User: The target is YbeY, an endoribonuclease from the Patescibacteria group, possibly just one domain of it. The binder is a nanobody.

Target sequence: MKLKITALDKAVKEYKQSASKLSRRLASLLRKNGLIEVYLIGDGRMKSLNQKFRGKNRATNVLSFTKPKNFPGDDKLGEVYLAPEYIKKNKEDLLLMLIHGVLHILGYGHQKKSDRIKMEKKEEELLLKLPHIHG

Starting nanobody: DVQLVESGGGLVQPGGSLRLSCAASGFTFSDYNMGWFRQAPGKEREFIGSILAVGAPTFYAVSEKGRFTISRDNSKNTLYLQMNSLRPEDTAVYYCAAARDNDSDTIDYWGQGTLVTVSS

Predicted structure:
């Protein structure tokens, strides 16, 4: 597994180094092959994406976009967008949001109770093996 | 009535560039993931790449990395394929495709195709 971190806005560049370190450790714990691209973005860009994708005119903590099953090819499995400053302002954990977005791309869901339980168990397992970053 | 209409095909010299368009009507374009395929004479239809409904990200066939760029303009209900450094092997009929359900392996709509010929 490869997680590639890119900061798209000046306001979030300070998070790139720590997110990259955590992403390499997270990738070593995941057994699936492929590429997930992770973008760190400012709250303004997140608001624009959230409005376009979910119809909500506000920022959010994470958005993930999974490769559609009906279009084959490429080893890229999806993209995760994180708003580190939104996460910090709402006293949320950046590492947990990264894990959540990545697991969603890997096929974990939370619409059914059984899926939600499996995802939460995997999140807890990964969090125990990784140091937290201040978020 | 659903329609996907490709345009911009034609004859181009090796090394040249071409931009294909796919105009969509009869459905809510911004709800659909879009993709490009091609079919050379006597060959199976081949995936080129796709783009999600929201306009990003893009996903490409491994063999086509670097020469082709997919984009879309949801305000114009149009999908694009920018093809650079064209080779005779790129000669094919190019099709756009639309699919809404990310969890299905089924394409909902196909275009009629546009012919690209790369030849001196």
């Amino acid at each position: 597994m490869k997680l590639k971190i890119t900061a798209l806005d000046k306001a979030v560049k300070e998070y790139k180094q720590s997110a990259s370190k955590l992403s390499r450790r997270l990738a070593s714990l995941l057994r699936k092959n492929g590429l997930i691209e992770v973008y760190l973005i400012g709250d303004g860009r997140m608001k624009s994406l959230n409005q376009k994708f979910r119809g909500k005119n506000r920022a959010t903590n994470v958005l993930s976009f999974t490769k559609p099953k009906n279009f084959p090819g490429d080893d890229k499995l999806g993209e995760v967008y994180l708003a580190p400053e939104y996460i910090k302002k709402n006293k949320e954990d950046l590492l947990l949001m990264l894990i959540h977005g990545v697991l969603h791309i890997l096929g974990y869901g939370h619409q059914k109770k059984s899926d939600r339980i499996k995802m939460e168990k995997k999140e807890e397992e990964l969090l125990l093996k990784l140091p937290h970053i201040h978020g | 009535d659903v329609q996907l209409v490709e345009s911009g095909g034609g004859l181009v010299q090796p090394g040249g560039s071409l931009r294909l368009s796919c105009a969509a009507s009869g459905f809510t374009f911004s709800d659909y993931n879009m993709g490009w395929f091609r079919q050379a004479p006597g060959k199976e239809r081949e995936f080129i790449g796709s783009i999600l409904a929201v306009g990003a990200p893009t996903f490409y066939a491994v063999s086509e990395k670097g020469r082709f760029t997919i984009s879309r303009d949801n305000s114009k209900n149009t999908l694009y394929l920018q093809m650079n450094s064209l080779r005779p092997e790129d000669t094919a009929v190019y099709y756009c495709a639309a699919a809404r359900d990310n969890d299905s392996d089924t394409i909902d709509y196909w275009g009629q195709g546009t012919l690209v010929t790369v030849s001196s």

What is the site like?

Expert: It comprises the target's helical F53, strand residues F65, T66, G78 and E79, and loop residues K67 to G73 and D75 to L77. Numbering is sequential along each chain, with no antibody scheme. All structures and binding outcomes here are computed by a model rather than measured. Each design is built on and compared with the template, the best design so far. Initially that is the starting nanobody, which the model cannot place confidently on the target.

User: What does N33L do in the nanobody's CDR1?

Expert: N33 has no reliable contacts to begin with. The replacement is predicted to impair binding. The placement stays uncertain, so contacts cannot explain why.

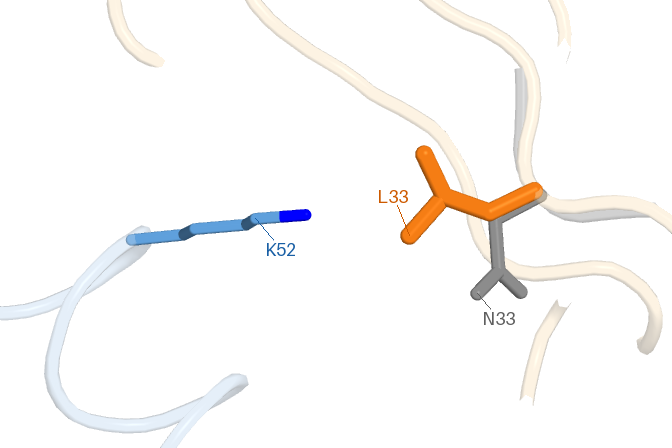
N33L near target K52, with the old binder overlaid on the new pose; close-ups show old side chains in gray, new ones in orange and target residues in blue. Only one of the repeated predictions is pictured each time, with dashes for its possible hydrogen bonds; a bond that most other predictions lack is treated as absent in the text.

User: And S50R in CDR2?

Expert: S50 likewise has no dependable partner. This design is less likely to bind, by the model, and offers no settled structure to interpret.

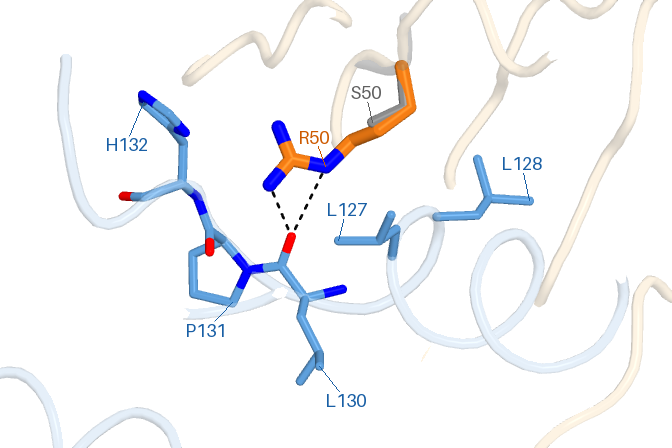
S50R with target L127, L128, L130, P131 and H132, the old binder overlaid on the new pose.

User: What about A56G, also in CDR2?

Expert: A56 has no assignable contacts either. The replacement is predicted to improve binding greatly, and this design becomes the template. The nanobody now adopts a defined position, with G56 just grazing target F53. So little contact suggests that glycine helps by removing an obstructing methyl group or letting the loop bend differently.

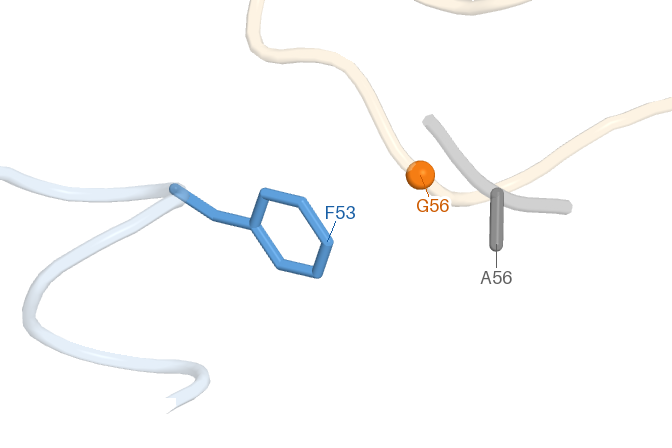
A56G beside target F53.

User: How does its neighbor respond to P57M?

Expert: P57 rests against target F53 and F65. With methionine, the nanobody is far less likely to bind, by the model, and loses its defined position. Proline's compact ring probably fits these aromatics while holding CDR2 in shape.

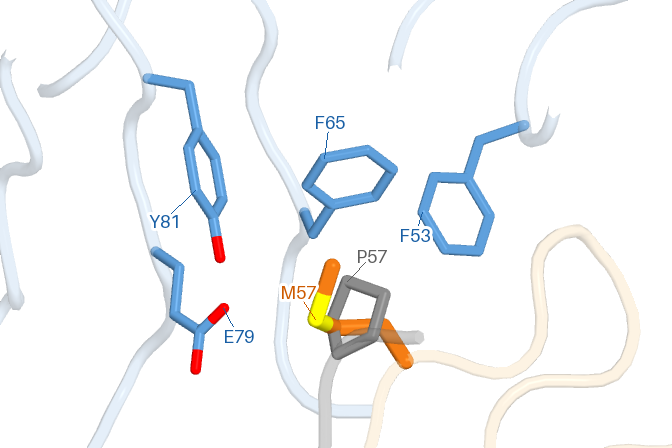
P57M with target F53, F65, E79 and Y81.

User: What happens with S50G+P57V?

Expert: S50 lies against target F71, and P57 against target F53 and F65. The pair is predicted to impair binding. G50 only brushes F71, while V57 meets target F65 and E79 but leaves F53. Despite gains elsewhere, including a salt bridge from binder K65 to target D75, binder N33 and A99 lose contacts with the target loop. Poorer coverage of the aromatics may be the cost.

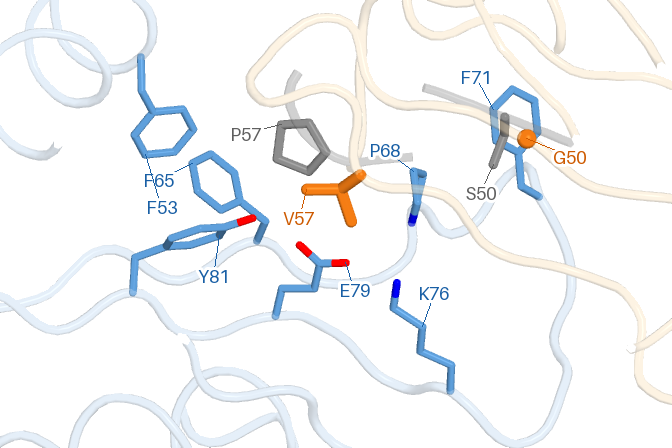
S50G+P57V with target residues including F53, F65, F71 and E79.

User: In CDR3, what about D103P+S104I?

Expert: D103 sits at the edge of target K69, and S104 has a backbone hydrogen bond to target N70. By the model, this design is less likely to bind. P103 has no lasting contact, I104 merely skims N70, and binder N33 also loses its bond to N70. Disrupted hydrogen bonding is a plausible cause, though neither replacement is isolated.

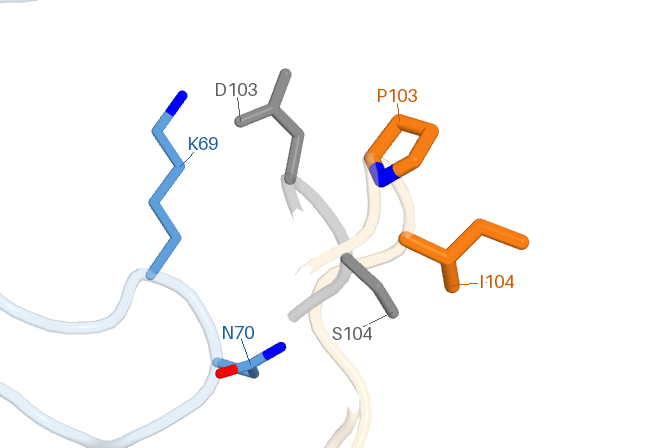
D103P+S104I beside target K69 and N70.

User: And V54D+F59W in CDR2?

Expert: V54 leans on target F53, while F59 spans target T66, K67, P68, K76 and G78. Together the replacements are predicted to impair binding. D54 still meets F53, and W59 hydrogen-bonds to the K76 backbone but loses G78. A backbone bond to target N70 shifts from binder R100 to T106. A carboxylate against an aromatic ring may be unfavorable, or tryptophan may fit less well.

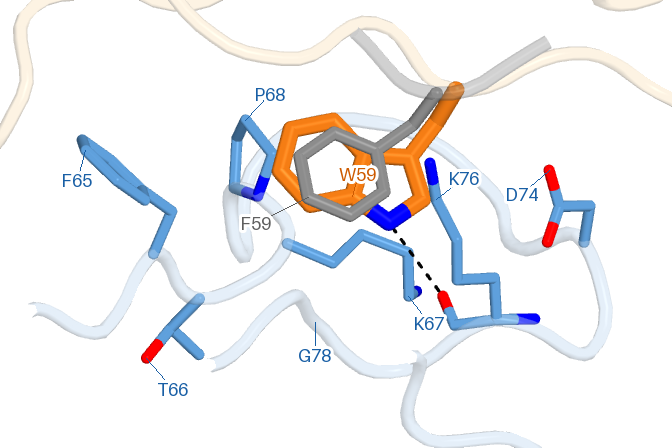
F59W with target residues including T66, K67, P68, K76 and G78.

User: How about V54D+N102D?

Expert: V54 contacts target F53, and N102 in CDR3 lightly touches target N70. The model makes this design far less likely to bind and cannot place it reliably. Both designs containing D54 fare poorly, hinting that F53 prefers a nonpolar partner, but each carries another replacement.

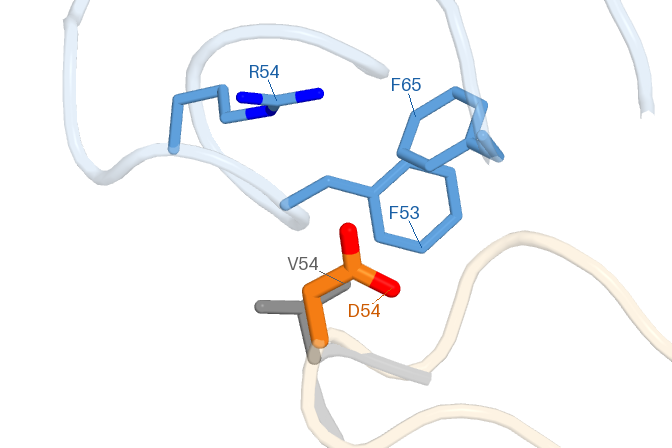
V54D overlaid on the template's pose, with target F53, R54 and F65.

User: What does N33W do?

Expert: In the template, N33 nestles against target P68 and F71 and hydrogen-bonds to target N70. Tryptophan is predicted to impair binding severely, leaving no convincing placement. Its double ring is probably too large for this space.

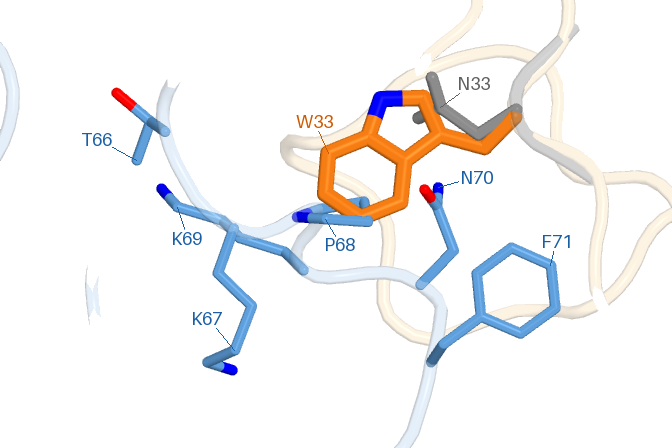
N33W overlaid on the template's pose, with target T66 through F71.

User: And N33M+D105N?

Expert: N33 touches target P68, N70 and F71, while D105 in CDR3 skirts target K69 and N70. This design is much less likely to bind, by the model, and its position becomes uncertain. Methionine may crowd the target loop, although D105N could contribute.

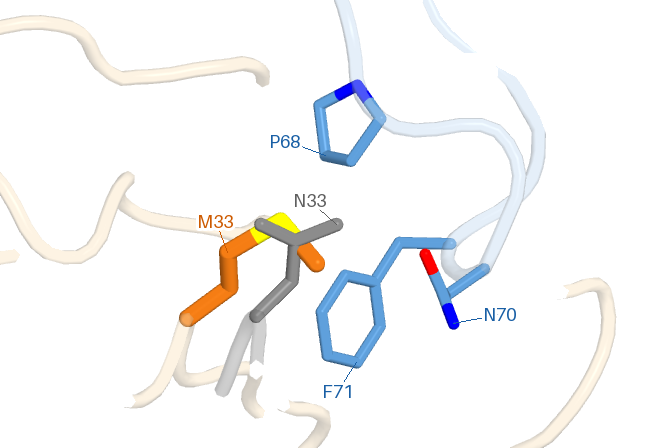
N33M with target P68, N70 and F71.

User: What comes of G55W+S104Q?

Expert: G55 in CDR2 grazes target F53, and S104 has its backbone bond to target N70. The combination is predicted to impair binding sharply. No trustworthy contacts remain. CDR2 may need glycine's small size or flexibility here, but the two effects cannot be separated.

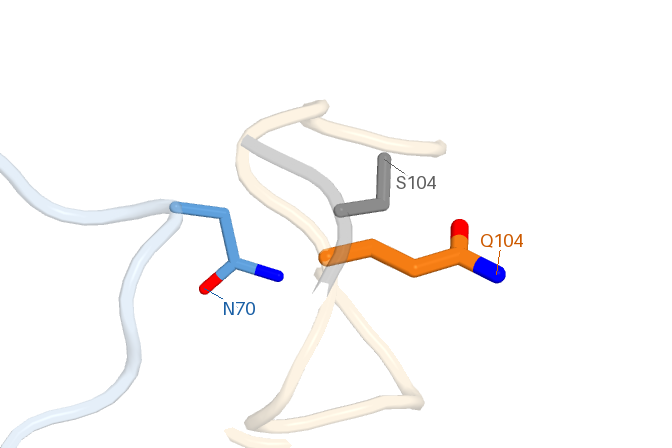
S104Q beside target N70.

User: How does N102D+D105K fare?

Expert: Both old residues are peripheral, with N102 brushing target N70 and D105 brushing target K69 and N70. The design is more likely to bind, by the model, and becomes the template, keeping A56G. The new residues make the same faint contacts, which do not explain the gain. The rearranged charges might favor a useful CDR3 shape.

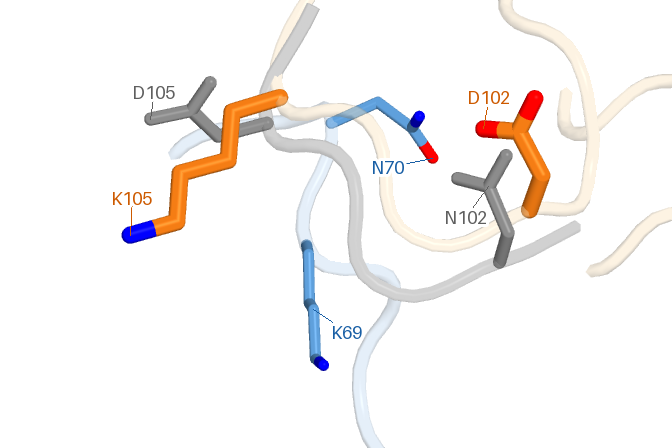
N102D+D105K beside target K69 and N70.

User: What about N33P+L52I?

Expert: N33 still meets target P68 and F71 and bonds to target N70. L52 in CDR2 rests on target F65 and P68. The pair is predicted to improve binding, and both replacements enter the template.

P33 and I52 keep that packing, although proline gives up the hydrogen bond. Binder A97 now reaches target F71, D101 bonds to the target K69 backbone, and D102 bonds to N70. Binder A99 loses its N70 contact, and D103 a salt bridge with K69. Proline may stiffen CDR1 without crowding, letting CDR3 settle differently, but isoleucine may share the credit.

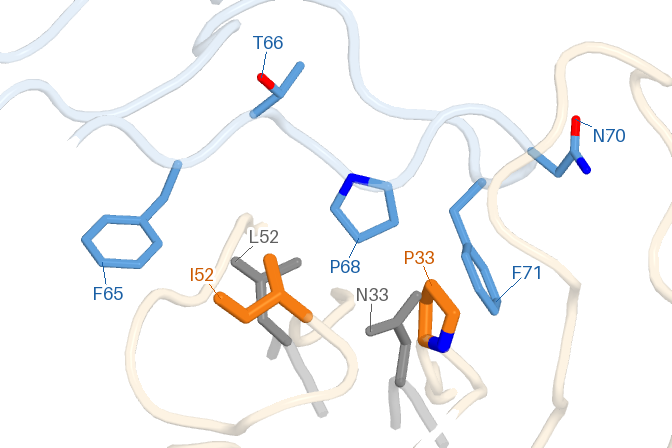
N33P+L52I with target F65, T66, P68, N70 and F71.

User: What happens with P33L+A99M?

Expert: P33 sits against target P68 and F71, and A99 in CDR3 also meets F71. By the model, the result is far less likely to bind, with no dependable placement. The larger side chains probably overfill the space around F71.

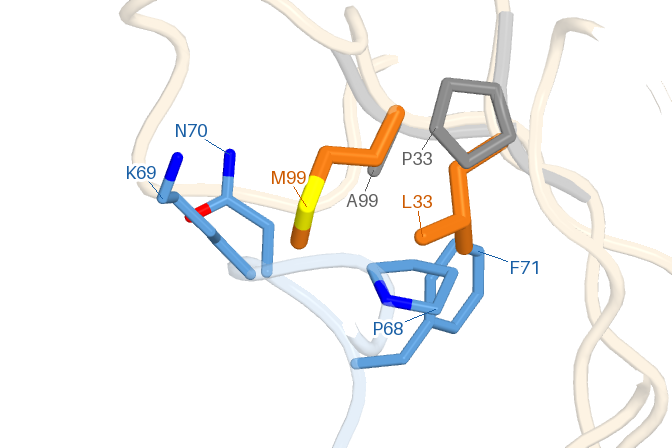
P33L+A99M overlaid on the template's pose, with target P68 through F71.

User: And G56R+D102N?

Expert: G56 skims target F53, and D102 hydrogen-bonds to target N70. These replacements are predicted to impair binding greatly. Yet N102 keeps an N70 bond and adds a backbone one, while R56 grazes target F53 and E79. Binder F59 gains target D74, and A97 loses target F71. Such modest shifts hardly explain the large drop. Losing glycine is a suspect, given A56G, but losing the charge at 102 may matter too.

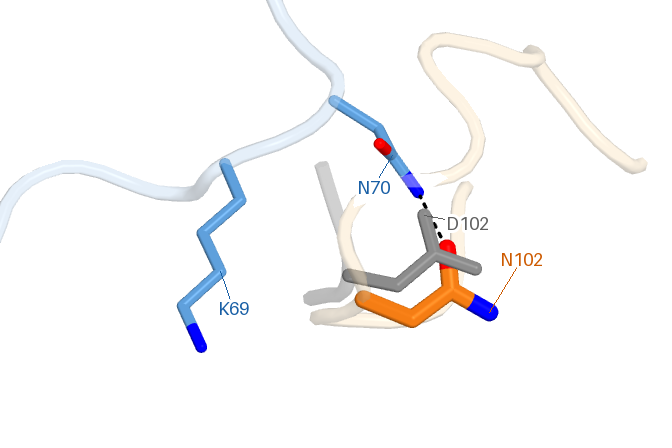
D102N beside target K69 and N70.

User: What does A99L do alone?

Expert: A99 presents its methyl group to target F71. Leucine leaves the nanobody much less likely to bind, by the model, and without a clear position. This single replacement suggests there is little spare room here, even for a hydrophobic group.

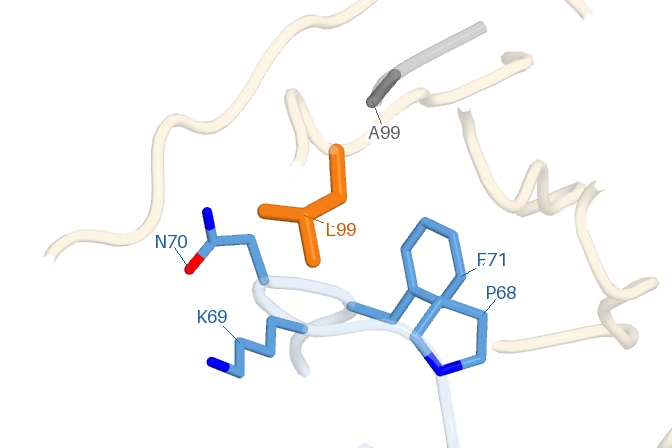
A99L with target P68, K69, N70 and F71.

User: How about G56E+T58S in CDR2?

Expert: G56 lightly touches target F53, and T58 has a backbone hydrogen bond to target K76. The pair is predicted to impair binding. E56 only brushes target K52 and F53, and S58 stays near K76 without the bond. Binder S50 gains target P68, while P33 loses target F71. Replacing glycine may distort CDR2, though T58S could also be responsible.

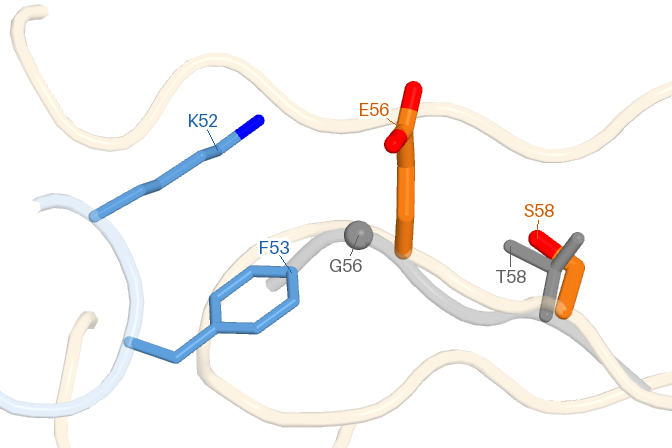
G56E+T58S with target K52 and F53.

User: And G35I+A97Y?

Expert: G35 in CDR1 just reaches target F71, and A97 in CDR3 rests against it. The model finds this design far less likely to bind and gives it no reliable placement. Either bulky newcomer could occupy the room F71 needs.

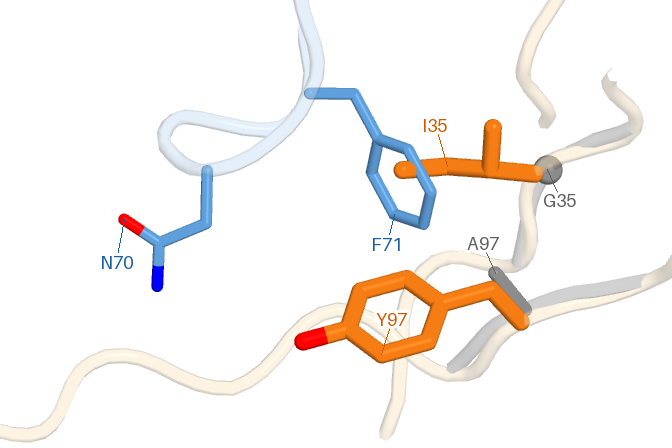
G35I+A97Y overlaid on the template's pose, with target N70 and F71.

User: Which design is best overall?

Expert: The one carrying N33P+L52I+A56G+N102D+D105K. By the model, it is far more likely to bind than the starting nanobody, although confidence in its interface is only moderate.

Final sequence: DVQLVESGGGLVQPGGSLRLSCAASGFTFSDYPMGWFRQAPGKEREFIGSIIAVGGPTFYAVSEKGRFTISRDNSKNTLYLQMNSLRPEDTAVYYCAAARDDDSKTIDYWGQGTLVTVSS

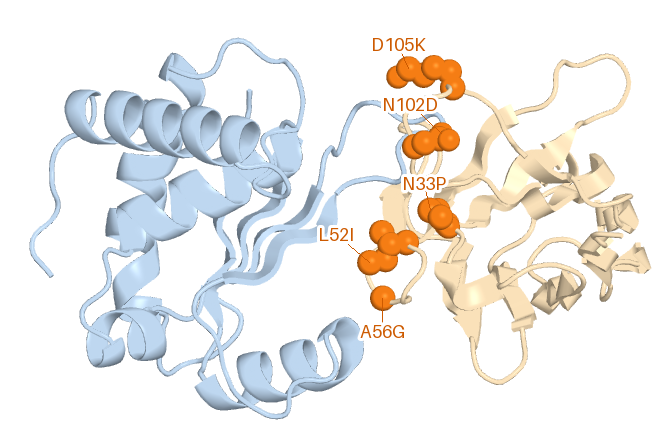
The whole final complex, with the target pale blue, the binder pale orange and side chains that differ from the start as orange spheres.

User: What does this target want from a binder?

Expert: The predictions favor a pocket for target F71, lined by the binder's hydrophobic F37, F47 and I107 and its compact P33, S50, A97 and A99. In CDR2, they favor nonpolar I52, V54 and P57 over the patch formed by target F53, F65 and P68, with glycine at 56. Binder F59 lies across target T66 to P68, and T58 makes a backbone bond to target K76. Polar CDR3 residues complete the interface: R100, D102, S104 and K105 hydrogen-bond to target N70, largely through backbone atoms, and D101 bonds to the target K69 backbone.

The predictions argue most directly against bulky side chains at binder positions 33 and 99, and against giving up G56 or P57. Paired replacements suggest, less firmly, avoiding negative charge at 54 and bulk at 35, 55 and 97.